Side-chain replacements in a nanobody against an Imm8 family immunity protein

A loop tryptophan near the N terminus was the landmark of the binding site on this target, an Imm8 family immunity protein from Alphaproteobacteria. The site also took in strands bearing a phenylalanine and two methionines, part of a helix, and several aspartates.

Target sequence: MKAEIKRFCIWDDHSQQFYPEDPEYFFAMVDMDIGPADSEGGDIFTLMVCTPRWFEENIMTSRPDEPTHETVRKNIFGRHYLFVHTYDEDEIEKEVQWIVDRVKGKDWGEIAPRLSRYFGWEYEDYNQYGGLPASF

Starting nanobody (VHH) sequence: QVQLQESGGGLVQAGGSLRLSCAASAAIYDLPWVGWYRQAPGKERAAAAAALGKNQTQAADSVKGRFTISRDNAKNTVYLQMNSLKPEDTAVYYCAAVRLVGGVRRYWGQGTQVTVSS

This is the structural model for those sequences.
Amino acid sequence: MKAEIKRFCIWDDHSQQFYPEDPEYFFAMVDMDIGPADSEGGDIFTLMVCTPRWFEENIMTSRPDEPTHETVRKNIFGRHYLFVHTYDEDEIEKEVQWIVDRVKGKDWGEIAPRLSRYFGWEYEDYNQYGGLPASF
Amino acid sequence: QVQLQESGGGLVQAGGSLRLSCAASAAIYDLPWVGWYRQAPGKERAAAAAALGKNQTQAADSVKGRFTISRDNAKNTVYLQMNSLKPEDTAVYYCAAVRLVGGVRRYWGQGTQVTVSS
Repeated sequence: MKAEIKRFCIWDDHSQQFYPEDPEYFFAMVDMDIGPADSEGGDIFTLMVCTPRWFEENIMTSRPDEPTHETVRKNIFGRHYLFVHTYDEDEIEKEVQWIVDRVKGKDWGEIAPRLSRYFGWEYEDYNQYGGLPASF
Repeated sequence: QVQLQESGGGLVQAGGSLRLSCAASAAIYDLPWVGWYRQAPGKERAAAAAALGKNQTQAADSVKGRFTISRDNAKNTVYLQMNSLKPEDTAVYYCAAVRLVGGVRRYWGQGTQVTVSS
């Protein structure tokens, strides 16, 4: 079984493409429908795309206005991020497609967990398909 | 688990204003992306506006210059100021927040109705 991208969206404003004011300092949320290539529909997968400068200032060091927050975090797992030097929607989509084309399995139950290594899968960590996510 | 609760929806005349609020049940400072989606009758849910980190915002072209998103991290609350409302802004508005550390987690509110009469 092969996976297929059914929908790829950065900003779901059906009339306009997203483009950041500074392509070297941005964050973008990518929403995708990915499912079996031989059927309609799919599950929702989410990818965070940003530049390293944005991540440093907004994730690693960003919370000076939260005096009760116990950490500006020193160490962060970068799970479900694609880091880019500059914004290019076509290059982002190519990176996603490269992963999707390489993930194969017997059925969706094998494919979706493997995709979840790269993209936030809507059903990740559920007790059963369609259940609520487990707490960390 | 984060829960989001929208408020401030209602009926308003064209050209009017509304302010939506979205209260979170947990600290939103670990949720660098917060935003508003809307779903008009018979349409798919679409992004309207988002706040990114401390001082960055995004808006759909259809609402740019009319809608302003802001956040109060101390109150765990996100606001959407909607000005110069048009009948085409009629929709259910959903708050969303995304946890960006330790893997992606998206949280949705239950929605609040906004109706703009002509």

All structures and outcomes were computed by predicting and comparing complexes, and none was measured. Numbering runs sequentially along each chain rather than following an antibody scheme.

At the start, binder A47, A50 and Q58 surrounded target W11. CDR3 lay across target F27, M29 and M48, and its R105 and R106 formed salt bridges with target D125 and D31, respectively. Each round made replacements in the working design, the best binder up to that point.

Round 1. K54Y in CDR2 and R105W in CDR3 ranked worse than the starting design and were dropped. The tryptophan still hydrogen-bonded to target D125 but could not pair with its charge, while the tyrosine settled against target R63. Binder L100 also lost its contacts with target F27 and Y81, so the cost may have been spread across CDR3.

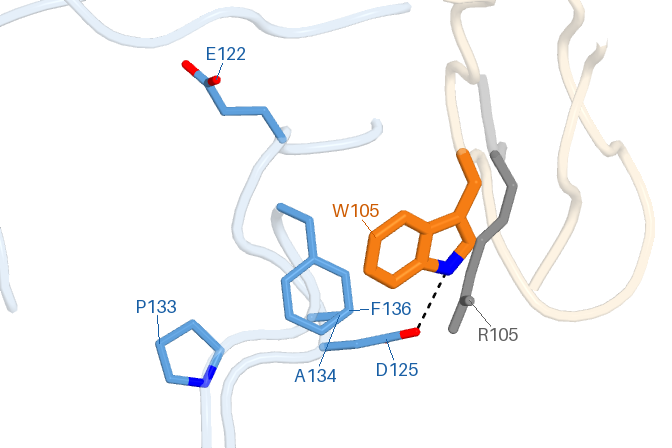
R105W near target D125 and F136, with the old side chain gray, the new one orange and target residues blue. Only one of the repeated predictions is pictured each time, with dashes for its possible hydrogen bonds; the text goes by what most predictions agree on, which may be fewer bonds.

Round 2. Q56T in CDR2, with V98I, G103F and R106Y in CDR3, brought a large predicted loss. No reliable pose emerged, leaving the new contacts unknown. Binder Q56 had hydrogen-bonded to target W54 and binder R106 had paired with target D31, so losing those polar links was one plausible cause.

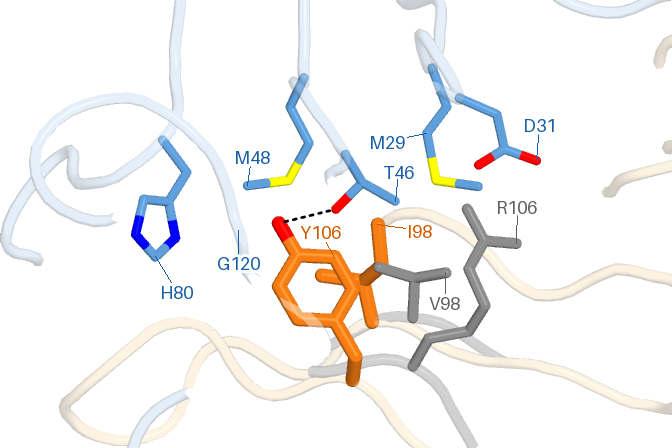
R106Y and V98I beside target M29, D31 and M48.

Round 3. A50I in CDR2, with L100F, R105E and R106H in CDR3, ranked far worse. The binder could not be placed with confidence. Removing both arginines that had faced target aspartates, and making one acidic, probably spoiled the charge match, although extra bulk against target W11 and F27 may have contributed.

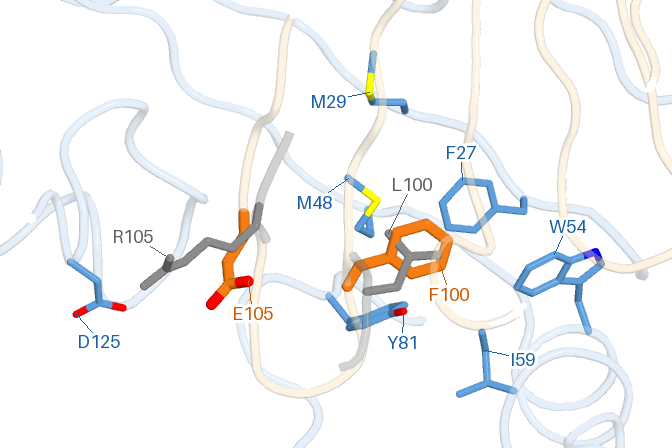
L100F and R105E with target F27, M48, Y81 and D125.

Round 4. Y29R in CDR1, L52F in CDR2, and G102I and V104I in CDR3 left the ranking about level and were not kept. In a shifted pose, binder I104 retained the backbone hydrogen bond to target H80 and also reached target M29 and G120. Binder R29 lacked the tyrosine's contacts, however, and binder L100 lost its bond to target Y81. Gains and losses apparently cancelled.

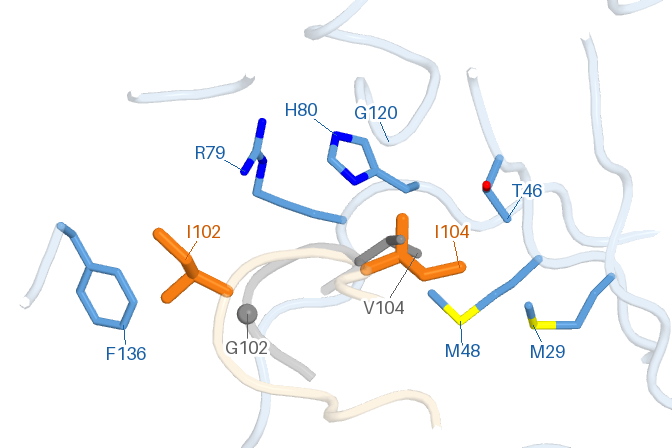
V104I and G102I among target M48, R79, H80 and F136.

Round 5. With G53L in CDR2 and R106F in CDR3, the design was expected to be a weaker binder, so the starting sequence remained the working design. The leucine only grazed the target. The phenylalanine exchanged the salt bridge to target D31 for packing against target M29 and T46, and the pose shifted. Nonpolar contact seemed a poor substitute for the charge pair.

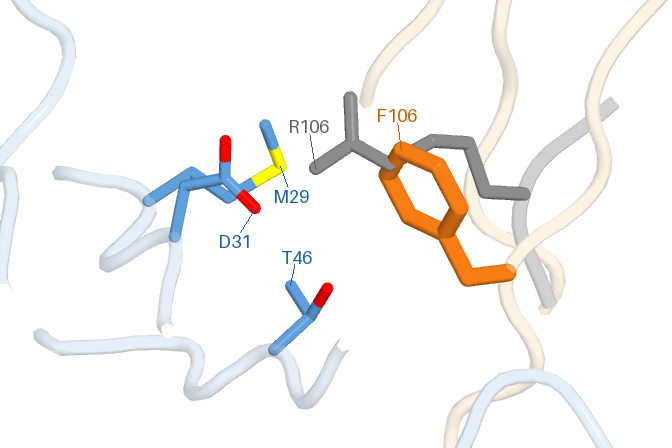
R106F beside target M29, D31 and T46.

Round 6. D30E and P32V in CDR1, Q58S in CDR2 and V104A in CDR3 gave a predicted gain, and all four entered the working design. The pose shifted, and where the proline had only brushed target I59, the valine nestled against target F27, W54 and I59. Binder A104 preserved the contacts of the valine it replaced, while binder E30 and S58 made no lasting ones. Covering that hydrophobic patch was the likeliest benefit, though P32V was never tested alone.

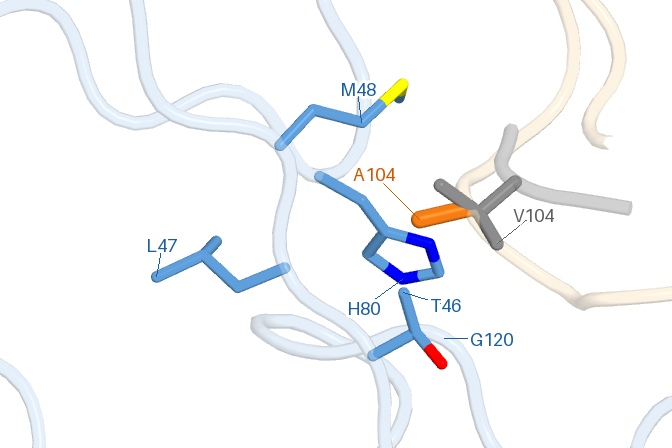
V104A with target T46, M48 and H80.

Round 7. W33F in CDR1 and R105G in CDR3 ranked about the same as the new working design and were set aside. The smaller ring stayed on target M29 and traded target F27 for W11. The glycine gave up hydrogen bonds to target E124 and Y126, the arginine's partners in this pose. Either those bonds mattered little or the ring change offset them.

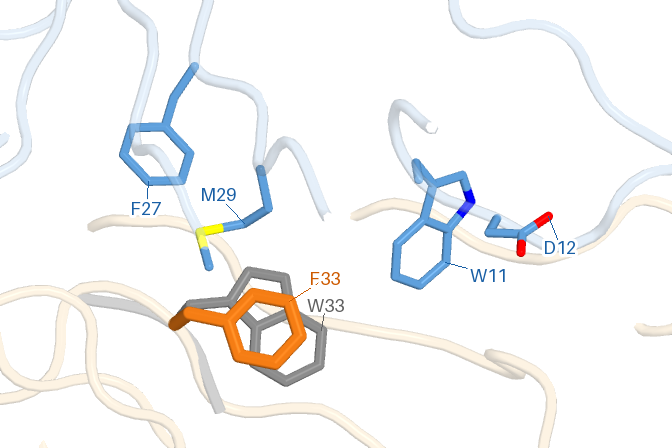
W33F near target W11, F27 and M29.

Round 8. Y29F in CDR1 and A104L in CDR3 produced a predicted loss. The ring at binder position 29 moved from target T71 to E66 and P67. The leucine touched target M48, H80 and G120 but lacked the alanine's backbone hydrogen bond to H80. Since valine and isoleucine had both kept that bond, leucine's shape may have mattered more than its size.

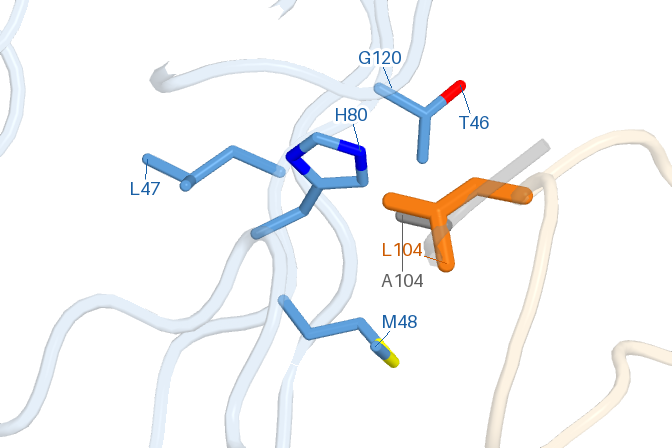
A104L among target T46, M48, H80 and G120.

Round 9. The design carrying S58T in CDR2 and R99K, A104L and R106A in CDR3 ranked far worse. The threonine gained contact with target W11, but the leucine now only skimmed the surface, again without the bond to target H80, and the alanine could not pair with target D31. Losing two neighboring CDR3 anchors together probably accounted for the size of the drop.

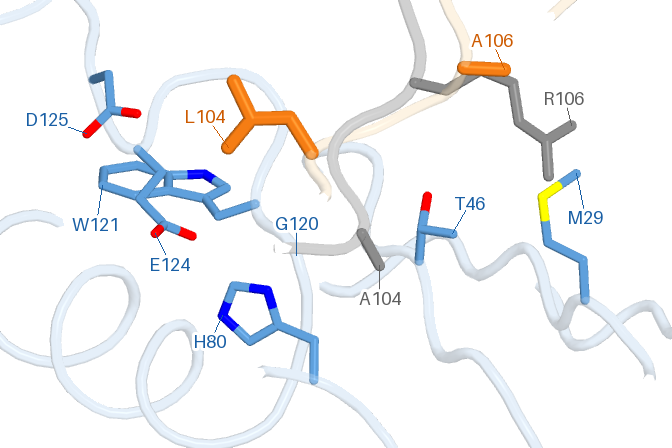
A104L and R106A with target T46, H80, G120 and E124.

Round 10. W33F in CDR1 and L100A in CDR3 yielded what was expected to be a stronger binder, which became the working design. Binder F33 kept target M29 and let go of target F27. Binder A100, like the leucine, touched target I59 and made a backbone hydrogen bond to target Y81. These contacts did not explain the gain. Smaller side chains may have eased crowding, but neither replacement was tried by itself.

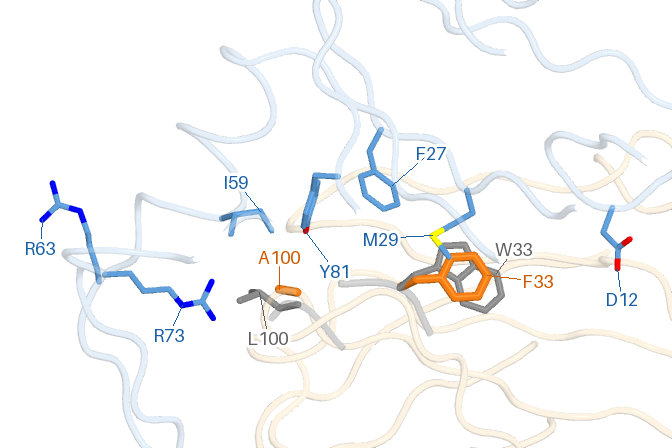
L100A and W33F beside target F27, M29, I59 and Y81.

Round 11. I28T and V34M in CDR1, with R99P and V101G in CDR3, made no appreciable difference to the ranking and were not adopted. The threonine gained packing and a backbone-to-backbone hydrogen bond with target R73, whereas the glycine surrendered most of the valine's contact with target I76. The two effects may have balanced, since the other replaced residues hardly met the target.

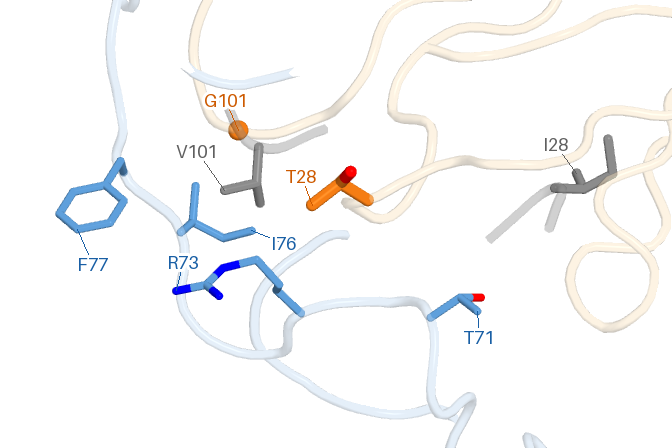
V101G and I28T near target R73, I76 and F77.

Round 12. Y29F and V32Y, both in CDR1, led to a large predicted loss. The new tyrosine left target F27 and W54 and lay against target N58, I59 and R63, suggesting that it was too large for the valine's niche. The pose shifted, binder F29 lacked the backbone bond to target R73, and binder K54 lost its bond to target E57.

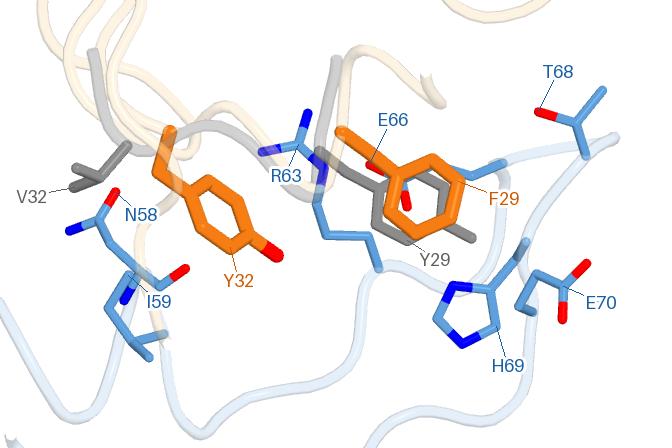
V32Y and Y29F with target N58, I59, R63, E66 and H69.

Round 13. E30T in CDR1 and G102F in CDR3 ranked worse. Both original residues had made only glancing contact. The phenylalanine gained packing against target R73, the threonine found no steady partner, and binder K54 lost its hydrogen bond to the backbone of target E57. These small changes offered no clear explanation.

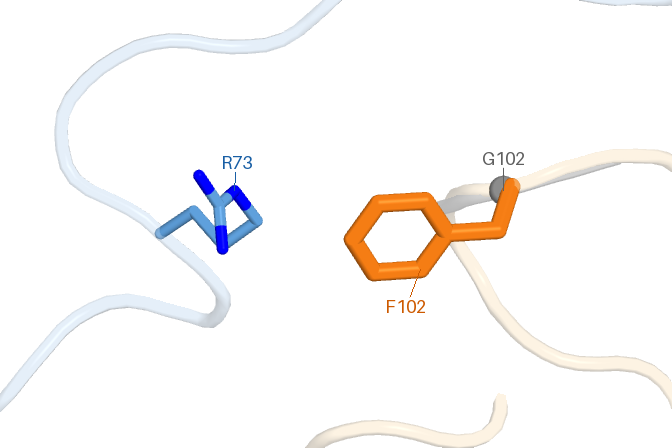
G102F next to target R73.

Round 14. With V32K in CDR1, A50K and A59G in CDR2, and V101A in CDR3, the nanobody was expected to be a far weaker binder. It adopted a different pose. Binder K32 lay among the nonpolar target residues F27, M29 and W54, while binder K50 lost the alanine's contact with target W11 and approached the like charge of target R7. Both lysines probably sat in unfavorable surroundings.

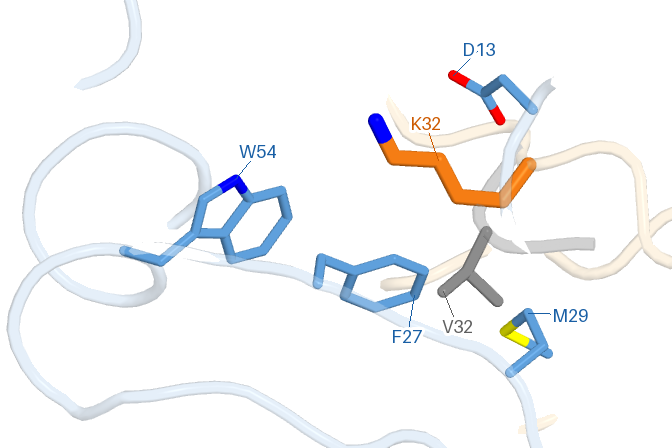
V32K near target F27, M29 and W54, with the old binder laid onto the new pose.

Round 15. V32S in CDR1 and V101I in CDR3 ranked far worse. The isoleucine maintained contact with target I76, but the serine touched only target F27, giving up target W54 and I59. Binder K54 again lost its bond to target E57. A small polar side chain on the hydrophobic patch was the more likely cause, although the two replacements were not separated.

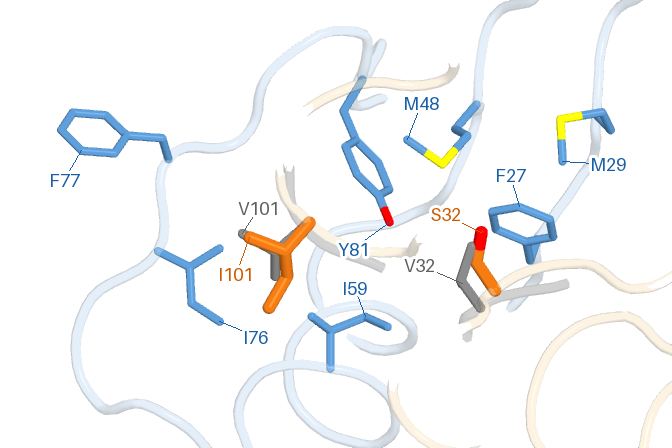
V32S and V101I with target F27, I59 and I76.

The best design overall came from round 10 and carried D30E, P32V, W33F, Q58S, L100A and V104A. It ranked far better than the start, and its interface was predicted with confidence.

Final sequence: QVQLQESGGGLVQAGGSLRLSCAASAAIYELVFVGWYRQAPGKERAAAAAALGKNQTSAADSVKGRFTISRDNAKNTVYLQMNSLKPEDTAVYYCAAVRAVGGARRYWGQGTQVTVSS

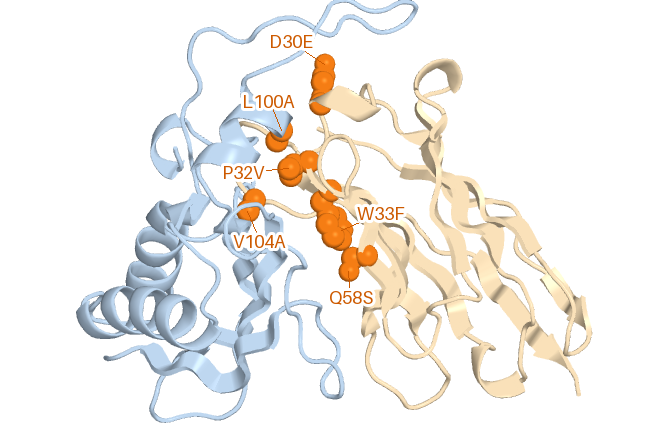
The whole final complex, with the target pale blue, the binder pale orange and the side chains that differ from the start as orange spheres.

The predictions favored compact nonpolar side chains over this target's hydrophobic surface. Binder V32 covered target F27, W54 and I59, binder F33 and V98 lay on target M29, and binder A47 and A50 rested against target W11. Alanine sufficed at binder positions 100 and 104, where backbone hydrogen bonds reached target Y81 and H80. Around this core, binder K54 and Q56 supplied hydrogen bonds, and binder R105 and R106 paired with target D125 and D31. The case for R106 was firmer, since every design lacking it ranked lower, whereas one lacking R105 held level.

The predictions disfavored bulky, polar or charged side chains at binder position 32, leucine at 104, larger residues at 50, and removal of the arginine at 106. Because replacements always came in groups, each of these preferences remained an inference.